# Fitting a Nanobody to a Peptidylprolyl Isomerase

Let's begin with a methionine. It sat on a loop of our target, a peptidylprolyl isomerase, flanked by valines and bordering a pocket of leucine, phenylalanine and histidine side chains. Our binder was a nanobody. The structures and binding effects that follow were computed by a structure prediction model, so take them as plausible guesses rather than measurements.

The target: MVLYAGAKKSTKPQYATVQHILSRNPDRIAEAQKQLEKGAKFEMLARKYSNCPSAKKGGDLGEFKRGVMVKPFENAVFNGKIGEIVGPIKTKFGYHLIKINFLR

The starting nanobody: QVQLVESGGGLVQAGGSLRLSCTASGRTSSIDAMAWFRQAPGKERDRVSAIESDDGATWYHDSVKGRFTISRDNAKNTVYLQMNSLKPEDTAVYYCAALRFNISTMKLEPAYWGQGTQVTVSS

This is the structural model for those sequences.
């Protein structure tokens, strides 16, 4: 078992702002990921590929606090970095790509 | 409609323990998680702990981590909060809540509340 040393940054973020793309079909997530690599805008890809109602807002989920999201999603967000796109992340709702816009 | 009934509150000395119970009835199949909240006088209601219905994943507020344990008995539709090493600052009305997942926000949001049970920790 590999032990990770905890990050020594001064404070643990408690809030995040993210956008995401959700699909039960992993091939659609892979297509979206390819288009991101080619420079497509995350908002456009969310509108095109995401099955979450947030797709109408470019995948925006607003700000949320630790403790309110399903655990795989929350872990991916709060272990990531501002500006990072993480994923695919599997939850009981499907596969997610997550763009981390803000951590505080 | 879901109804939630809490029990197990009371008066206890600092360092002591209490176990809260919350029994759910009605259309419980729509519930994605169960949670305990607490509200001290003059303060906002805070989420203390939660347990997800599907896989039993748990969450704890940092102020109670290591002292409180949430668990469930699916046969009885009951969740428990075992509160150990109680402190005077744990004094509050404790509320059971049934949470539903809001896919649009990706949040587990309270949909139903119990009436609350008082916990008082004396020094």
């Amino acid at each position: 078992m590999v032990l990770y040393a905890g990050a020594k940054k001064s404070t643990k973020p408690q809030y995040a702002t993210v956008q995401h793309i959700l699909s039960r079909n992993p091939d659609r997530i892979a297509e979206a990921q390819k288009q991101l690599e080619k420079g497509a805008k995350f908002e456009m890809l969310a509108r095109k590929y995401s099955n979450c109602p947030s797709a109408k807002k470019g995948g925006d989920l607003g700000e949320f606090k630790r403790g309110v999201m399903v655990k795989p999603f929350e872990n991916a967000v709060f272990n990531g970095k501002i500006g990072e796109i993480v994923g695919p992340i599997k939850t009981k709702f499907g596969y997610h790509l997550i763009k981390i816009n803000f951590l505080r | 409609q879901v109804q939630l009934v809490e029990s197990g509150g009371g008066l206890v000395q600092a360092g002591g323990s209490l176990r809260l119970s919350c029994t759910a009835s009605g259309r419980t199949s729509s519930i994605d998680a169960m949670a305990w909240f607490r509200q001290a006088p003059g303060k906002e209601r805070d989420r203390v702990s939660a347990i997800e219905s599907d896989d039993g994943a748990t969450w704890y507020h940092d102020s109670v981590k290591g002292r409180f344990t949430i668990s469930r008995d699916n046969a009885k539709n009951t969740v428990y909060l075992q509160m150990n090493s109680l402190k005077p600052e744990d004094t509050a009305v404790y509320y059971c809540a049934a949470l539903r997942f809001n896919i649009s926000t990706m949040k587990l949001e309270p949909a139903y509340w119990g009436q609350g049970t008082q916990v008082t920790v004396s020094s």

Numbering ran sequentially along each chain, with no antibody scheme. That methionine was target M69, and the nanobody's CDR3 loop lay against it, while CDR2 and the framework met target G67 and K92. Each candidate was made from the best design so far, which I'll call the template. Every swap was in the nanobody.

## 1. F101->Y and M106->T

Both swaps fell in CDR3, where F101 rested on target V70 and F93, and M106 reached among target H20, L61, M69, F73 and H96. Of the two, template and candidate, the better predicted binder was the template. The candidate could not be placed reliably. Threonine may have been too short for the pocket, but the pairing left the cause open.

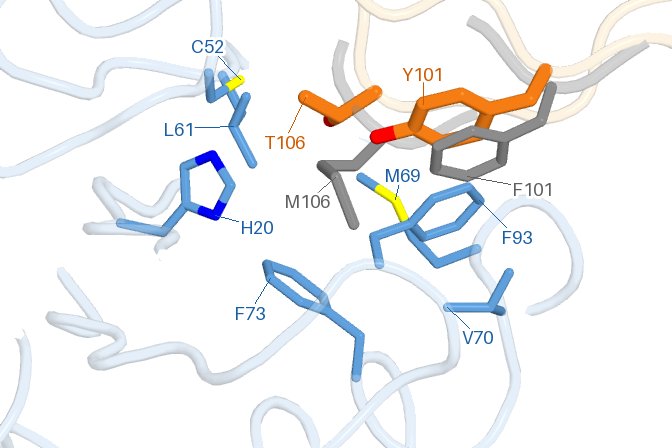
M106->T and F101->Y laid onto the template's pose, with old side chains gray, new ones orange, and target residues including H20, M69 and F93 blue. These views use one predicted model apiece and draw its polar contacts as dashes; the text counts only contacts that most of the models share.

## 2. E52->I

In CDR2, E52 only grazed target M69, V70, K71 and K92. With isoleucine there, the predicted binding outlook was negative. No dependable arrangement emerged. Perhaps even a lightly engaged glutamate helped by holding negative charge near those lysines.

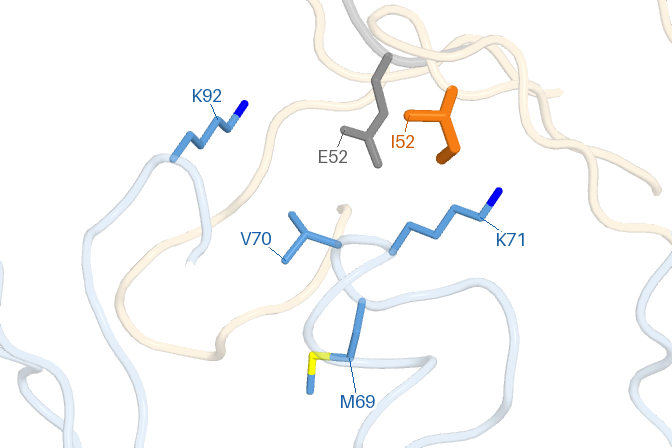
E52->I beside target M69, V70, K71 and K92.

## 3. S104->Y

Back in CDR3, little S104 leaned on P53, in a target helix. Predicted binding after the swap to tyrosine was weaker. The complex became uncertain, so I can only suggest that a large ring was hard to accommodate so close to the rigid proline.

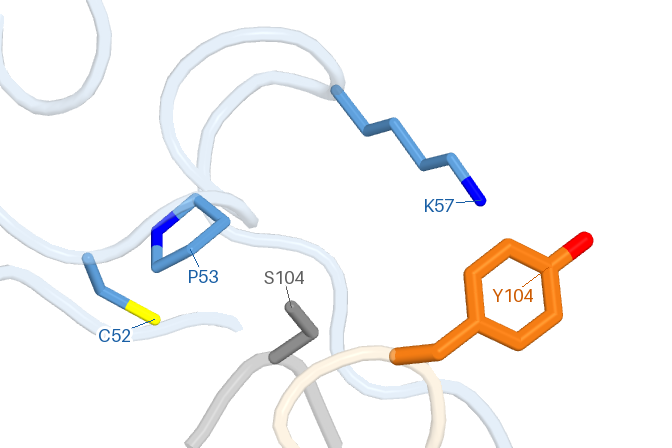
S104->Y laid onto the template's pose, near target C52, P53 and K57.

## 4. I103->F

Next door, I103 touched target L22 and P53. Under I103->F, modelled binding to the target was better. The ring kept those partners and added target C52 and F93, probably covering this nonpolar patch more fully. Elsewhere, binder D62 gained a salt bridge to target K12, binder M106 traded target H96 for C52, and binder K107 left target F64. This candidate became the template.

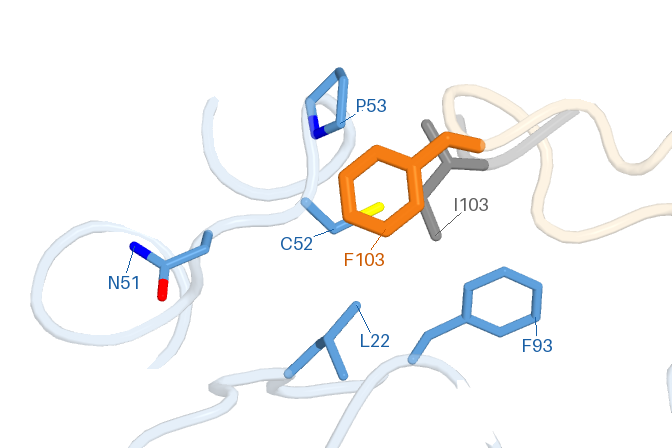
I103->F among target L22, N51, C52, P53 and F93.

## 5. E52->Y

In the new template, binder E52 hydrogen-bonded to the backbone of target K71. Between that design and its tyrosine variant, the better predicted binder was the template, by far. The variant found no convincing position. As with isoleucine, the acid was gone, and added bulk may have compounded the loss.

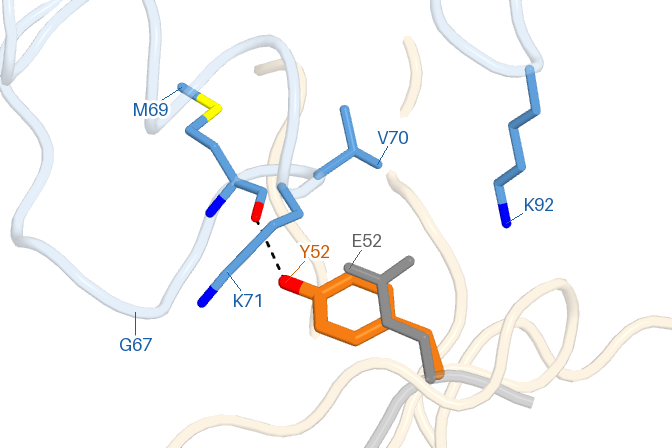
E52->Y near target G67, M69, V70, K71 and K92.

## 6. D32->G and F101->L

Here CDR1's D32, which just brushed target K92, changed along with F101, the ring against target V70 and F93. The computed binding outlook was strongly negative. There were no trustworthy contacts to inspect. Glycine might have loosened CDR1, or leucine might have fitted poorly, and this candidate couldn't tell us which.

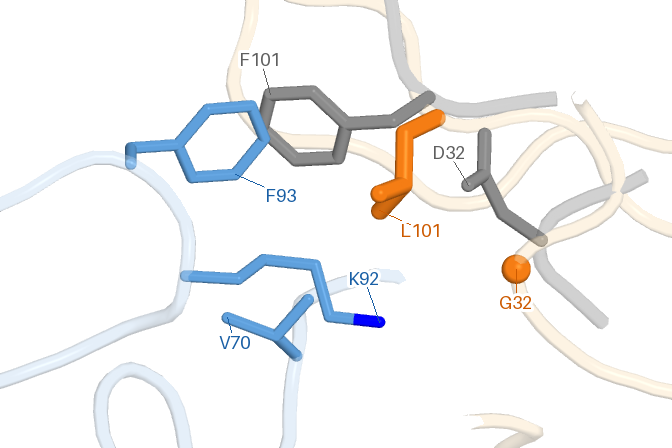
F101->L and D32->G with target V70, K92 and F93.

## 7. E52->F and T58->E

These CDR2 residues both hydrogen-bonded to target K71, T58 through its own backbone. Binding after the paired swaps was predicted to be much weaker, and the geometry was unresolved. Losing E52 again was a plausible cause, although I can't separate it from the new glutamate at 58.

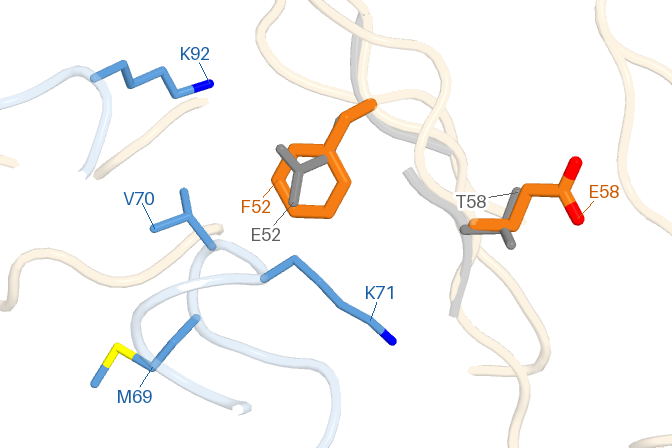
E52->F and T58->E laid onto the template's pose, by target M69, V70, K71 and K92.

## 8. F101->Y

Now the tyrosine swap came alone, adding a hydroxyl to the ring that lay on target V70 and F93. Under it, expected binding was worse.

Y101 kept those partners and reached target K92. Binder D32 gained a salt bridge to that lysine, and binder M106 exchanged target C52 for F93. But binder E52 and T58 lost their hydrogen bonds to target K71. My reading is that the longer side chain nudged CDR2 out of place, costing more than the new contacts returned.

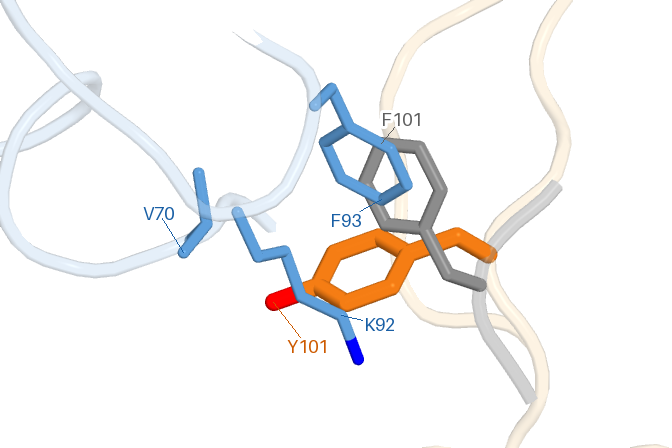
F101->Y alongside target V70, K92 and F93.

## 9. F103->Y and M106->V

Within CDR3, F103 covered target L22, C52, P53 and F93, while M106 met target H20, C52, L61 and M69. Of template and candidate, the predictions favored the template by a wide margin. No clear binding mode remained. A hydroxyl on a greasy patch or a short, branched residue in the pocket could each have been responsible.

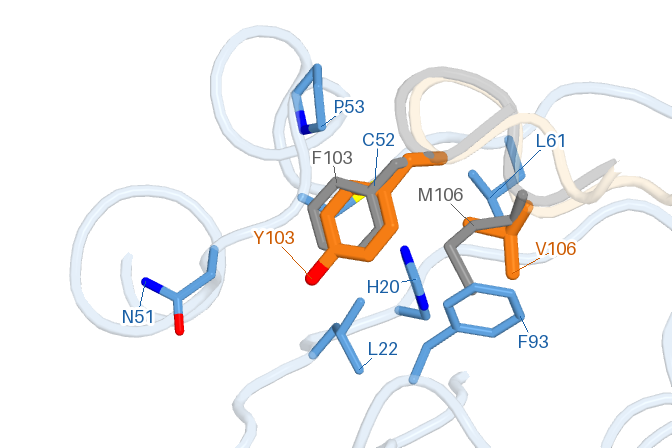
M106->V and F103->Y amid target H20, L22, C52, P53, L61 and F93.

## 10. D54->I

D54, in CDR2, formed a salt bridge with target K92. With isoleucine in its place, the modelled binding outlook was sharply negative. The nanobody's placement became doubtful. Presumably a hydrocarbon was a poor neighbor for the lysine's charged tip, which the aspartate had balanced.

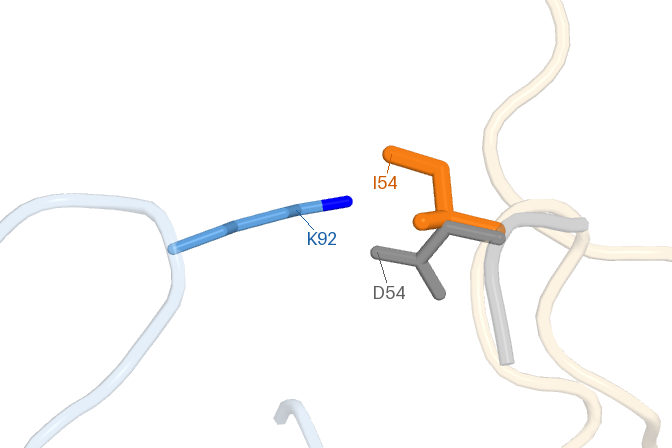
D54->I next to target K92.

## 11. M106->S

This time M106 changed alone, from its seat among target H20, C52, L61 and M69. Computed binding after the swap to serine was far weaker, with no settled complex. Methionine's long, flexible, nonpolar chain could follow the pocket's shape, whereas a small polar residue probably left it empty.

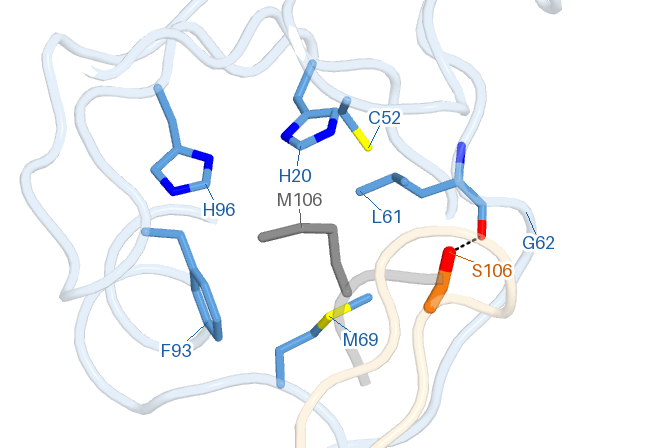
M106->S with target residues including H20, C52, L61, M69 and H96.

## 12. F101->W and S104->R

Both CDR3 side chains grew here: F101, against target V70 and F93, and S104, against target P53. Under these swaps, predicted binding was much worse. The structure was too uncertain to read. Crowding would agree with what tyrosine did at each position, though neither swap was isolated.

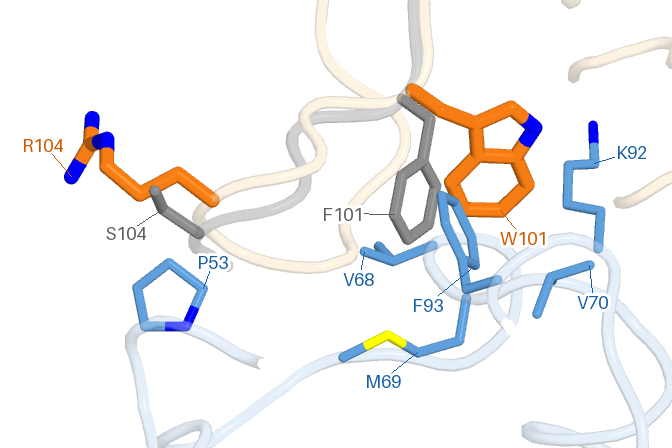
F101->W and S104->R near target P53, V70, K92 and F93.

## 13. D54->G and F103->Y

This candidate removed the CDR2 acid paired with target K92 and added a hydroxyl to the ring over target L22, C52, P53 and F93. Of the two designs, the template was expected to bind far better. The candidate had no reliable fit. Losing the aspartate might have been enough, so tyrosine's own effect stayed unknown.

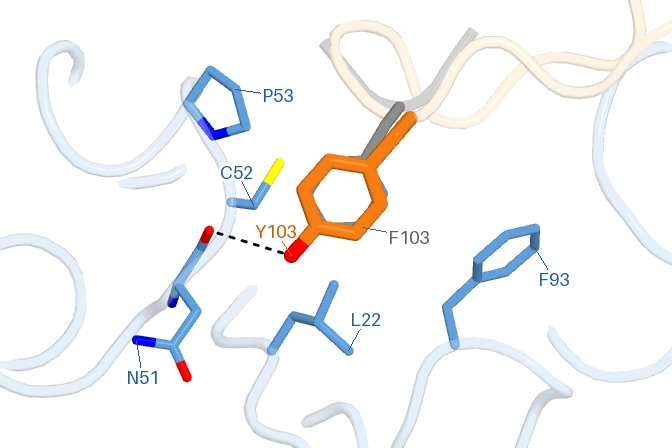
F103->Y with target L22, N51, C52, P53 and F93.

## 14. E52->D and K107->I

Binder E52 held the backbone of target K71, and CDR3's K107 lay along target V68 and M69. For this pair of swaps, the predicted binding outlook was decidedly negative. No credible orientation appeared. Aspartate kept the charge but may have lacked the reach, while isoleucine gave up lysine's length and polar end; either could have mattered.

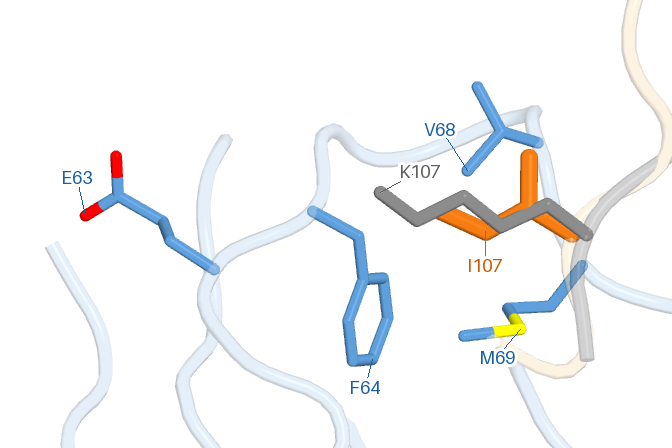
K107->I beside target E63, F64, V68 and M69.

## 15. K107->R and L108->M

K107, still along target V68 and M69, now changed with its neighbor L108, which touched target V70 and shared a backbone-to-backbone hydrogen bond with target V68. Modelled binding after these swaps was stronger.

R107 hydrogen-bonded to the backbone of target L61 and E63 and rested on M69, while M108 kept the main-chain bond. Binder D46 gained a salt bridge to target K65, binder D62 settled against target K12, and binder E52 traded its bond with target K71 for a salt bridge to K92. Arginine's broad, hydrogen-donating tip plausibly suited the target strand's carbonyls, but the credit belonged to the pair. Both swaps entered the template.

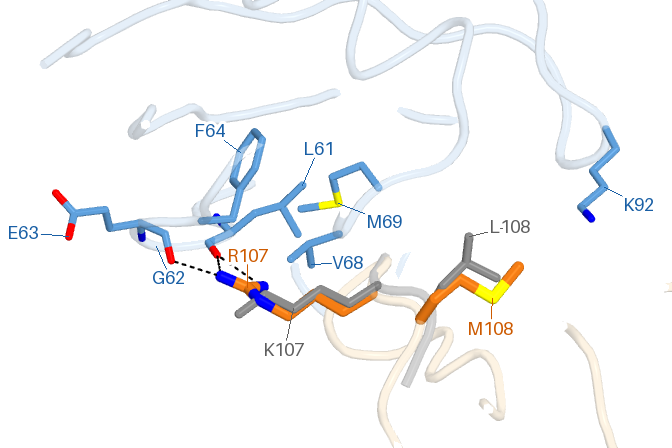
K107->R and L108->M with target residues including L61, E63, V68 and M69.

## 16. F101->I

We return to F101, still seated on target V70 and F93. Under the swap to isoleucine, computed binding was better.

I101 kept the same partners. Binder E52 regained the backbone of target K71 and touched V70, while binder D32 took over its salt bridge to target K92. Binder D46 and R47 lost contacts with target K65 and V68, respectively. A compact nonpolar residue may have let the neighboring loops settle closer. Leucine, you'll recall, had come only with D32->G, so it offered no clean comparison. I101 was carried forward.

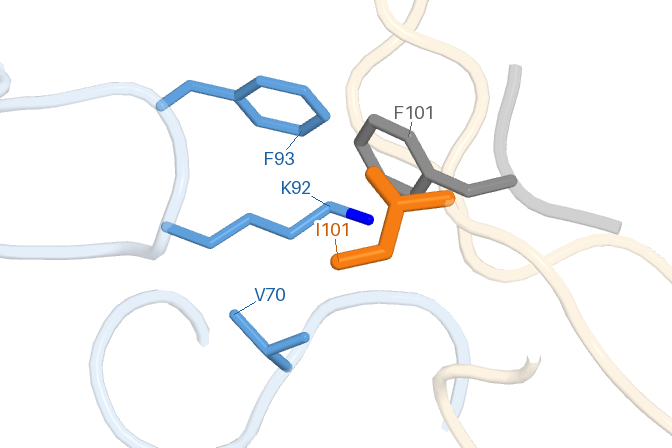
F101->I against target V70, K92 and F93.

## 17. R107->F

Binder R107 bonded to the backbone of target L61 and E63 and lay across V68 and M69. Between the template and the phenylalanine variant, the far better predicted binder was the template.

The ring touched target F64, V68 and M69 but could not replace those hydrogen bonds, which likely drove the loss. Binder I101 also left target V70, and binder F103 left target L22 and C52. New contacts from binder D54 to target K92 and binder M106 to target C52 did not compensate.

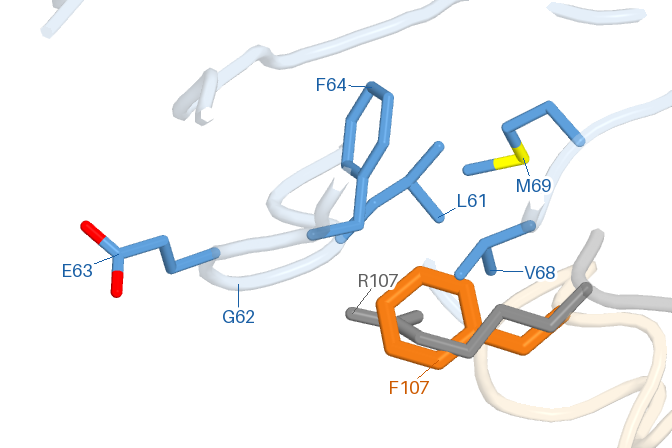
R107->F by target L61, E63, F64, V68 and M69.

## 18. M106->E

Binder M106 nestled among target H20, L61, M69, F93 and H96. With glutamate, similar in length but charged, the predicted binding outlook was heavily negative.

E106 touched only target C52 and F93, while binder I101 lost target V70 and binder F103 lost target L22. Salt bridges around the edge rearranged too. Burying a charge in this largely nonpolar pocket was probably too costly.

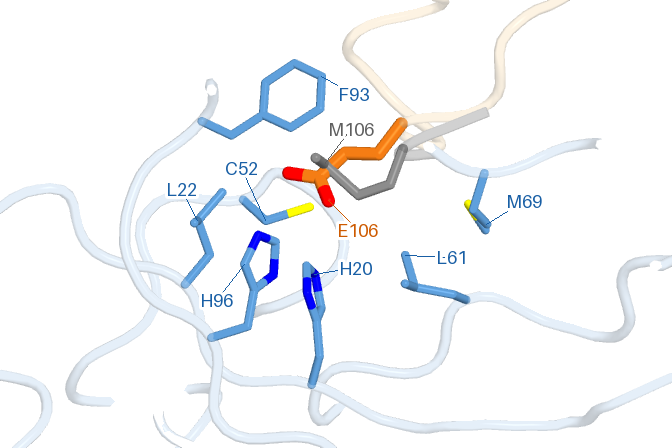
M106->E among target residues including H20, C52, L61, M69 and F93.

## What this target asked of a binder

The best design overall was candidate 16, carrying F101->I, I103->F, K107->R and L108->M. It was predicted to bind far better than the starting nanobody, with a confidently modelled interface.

Its sequence: QVQLVESGGGLVQAGGSLRLSCTASGRTSSIDAMAWFRQAPGKERDRVSAIESDDGATWYHDSVKGRFTISRDNAKNTVYLQMNSLKPEDTAVYYCAALRINFSTMRMEPAYWGQGTQVTVSS

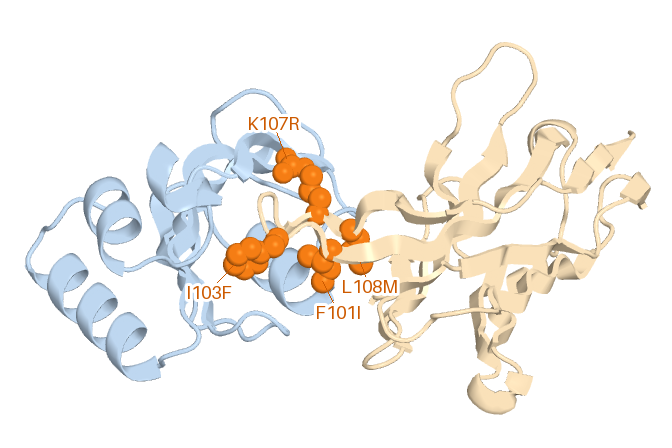
The whole final complex, with the target pale blue, the binder pale orange, and side chains that differ from the start as orange spheres.

So what should you take home? The predictions favored a nonpolar CDR3 core: methionine at 106 in the pocket beside target M69, phenylalanine at 103 over target L22, C52, P53 and F93, and compact isoleucine at 101 against target V70 and F93. They preferred small serine at 104. They also favored arginine at 107, bonding to the target's strand backbone, together with methionine at 108, whose main chain held target V68.

Around that core, they favored keeping the binder's acids near target K71 and K92. The case was clearest for E52 and D54, even though D32 held the salt bridge in the final model.

And they argued against shortening or charging the binder's residue 106, enlarging 101 or 104, putting phenylalanine at 107, or trading the CDR2 acids for greasy or aromatic side chains.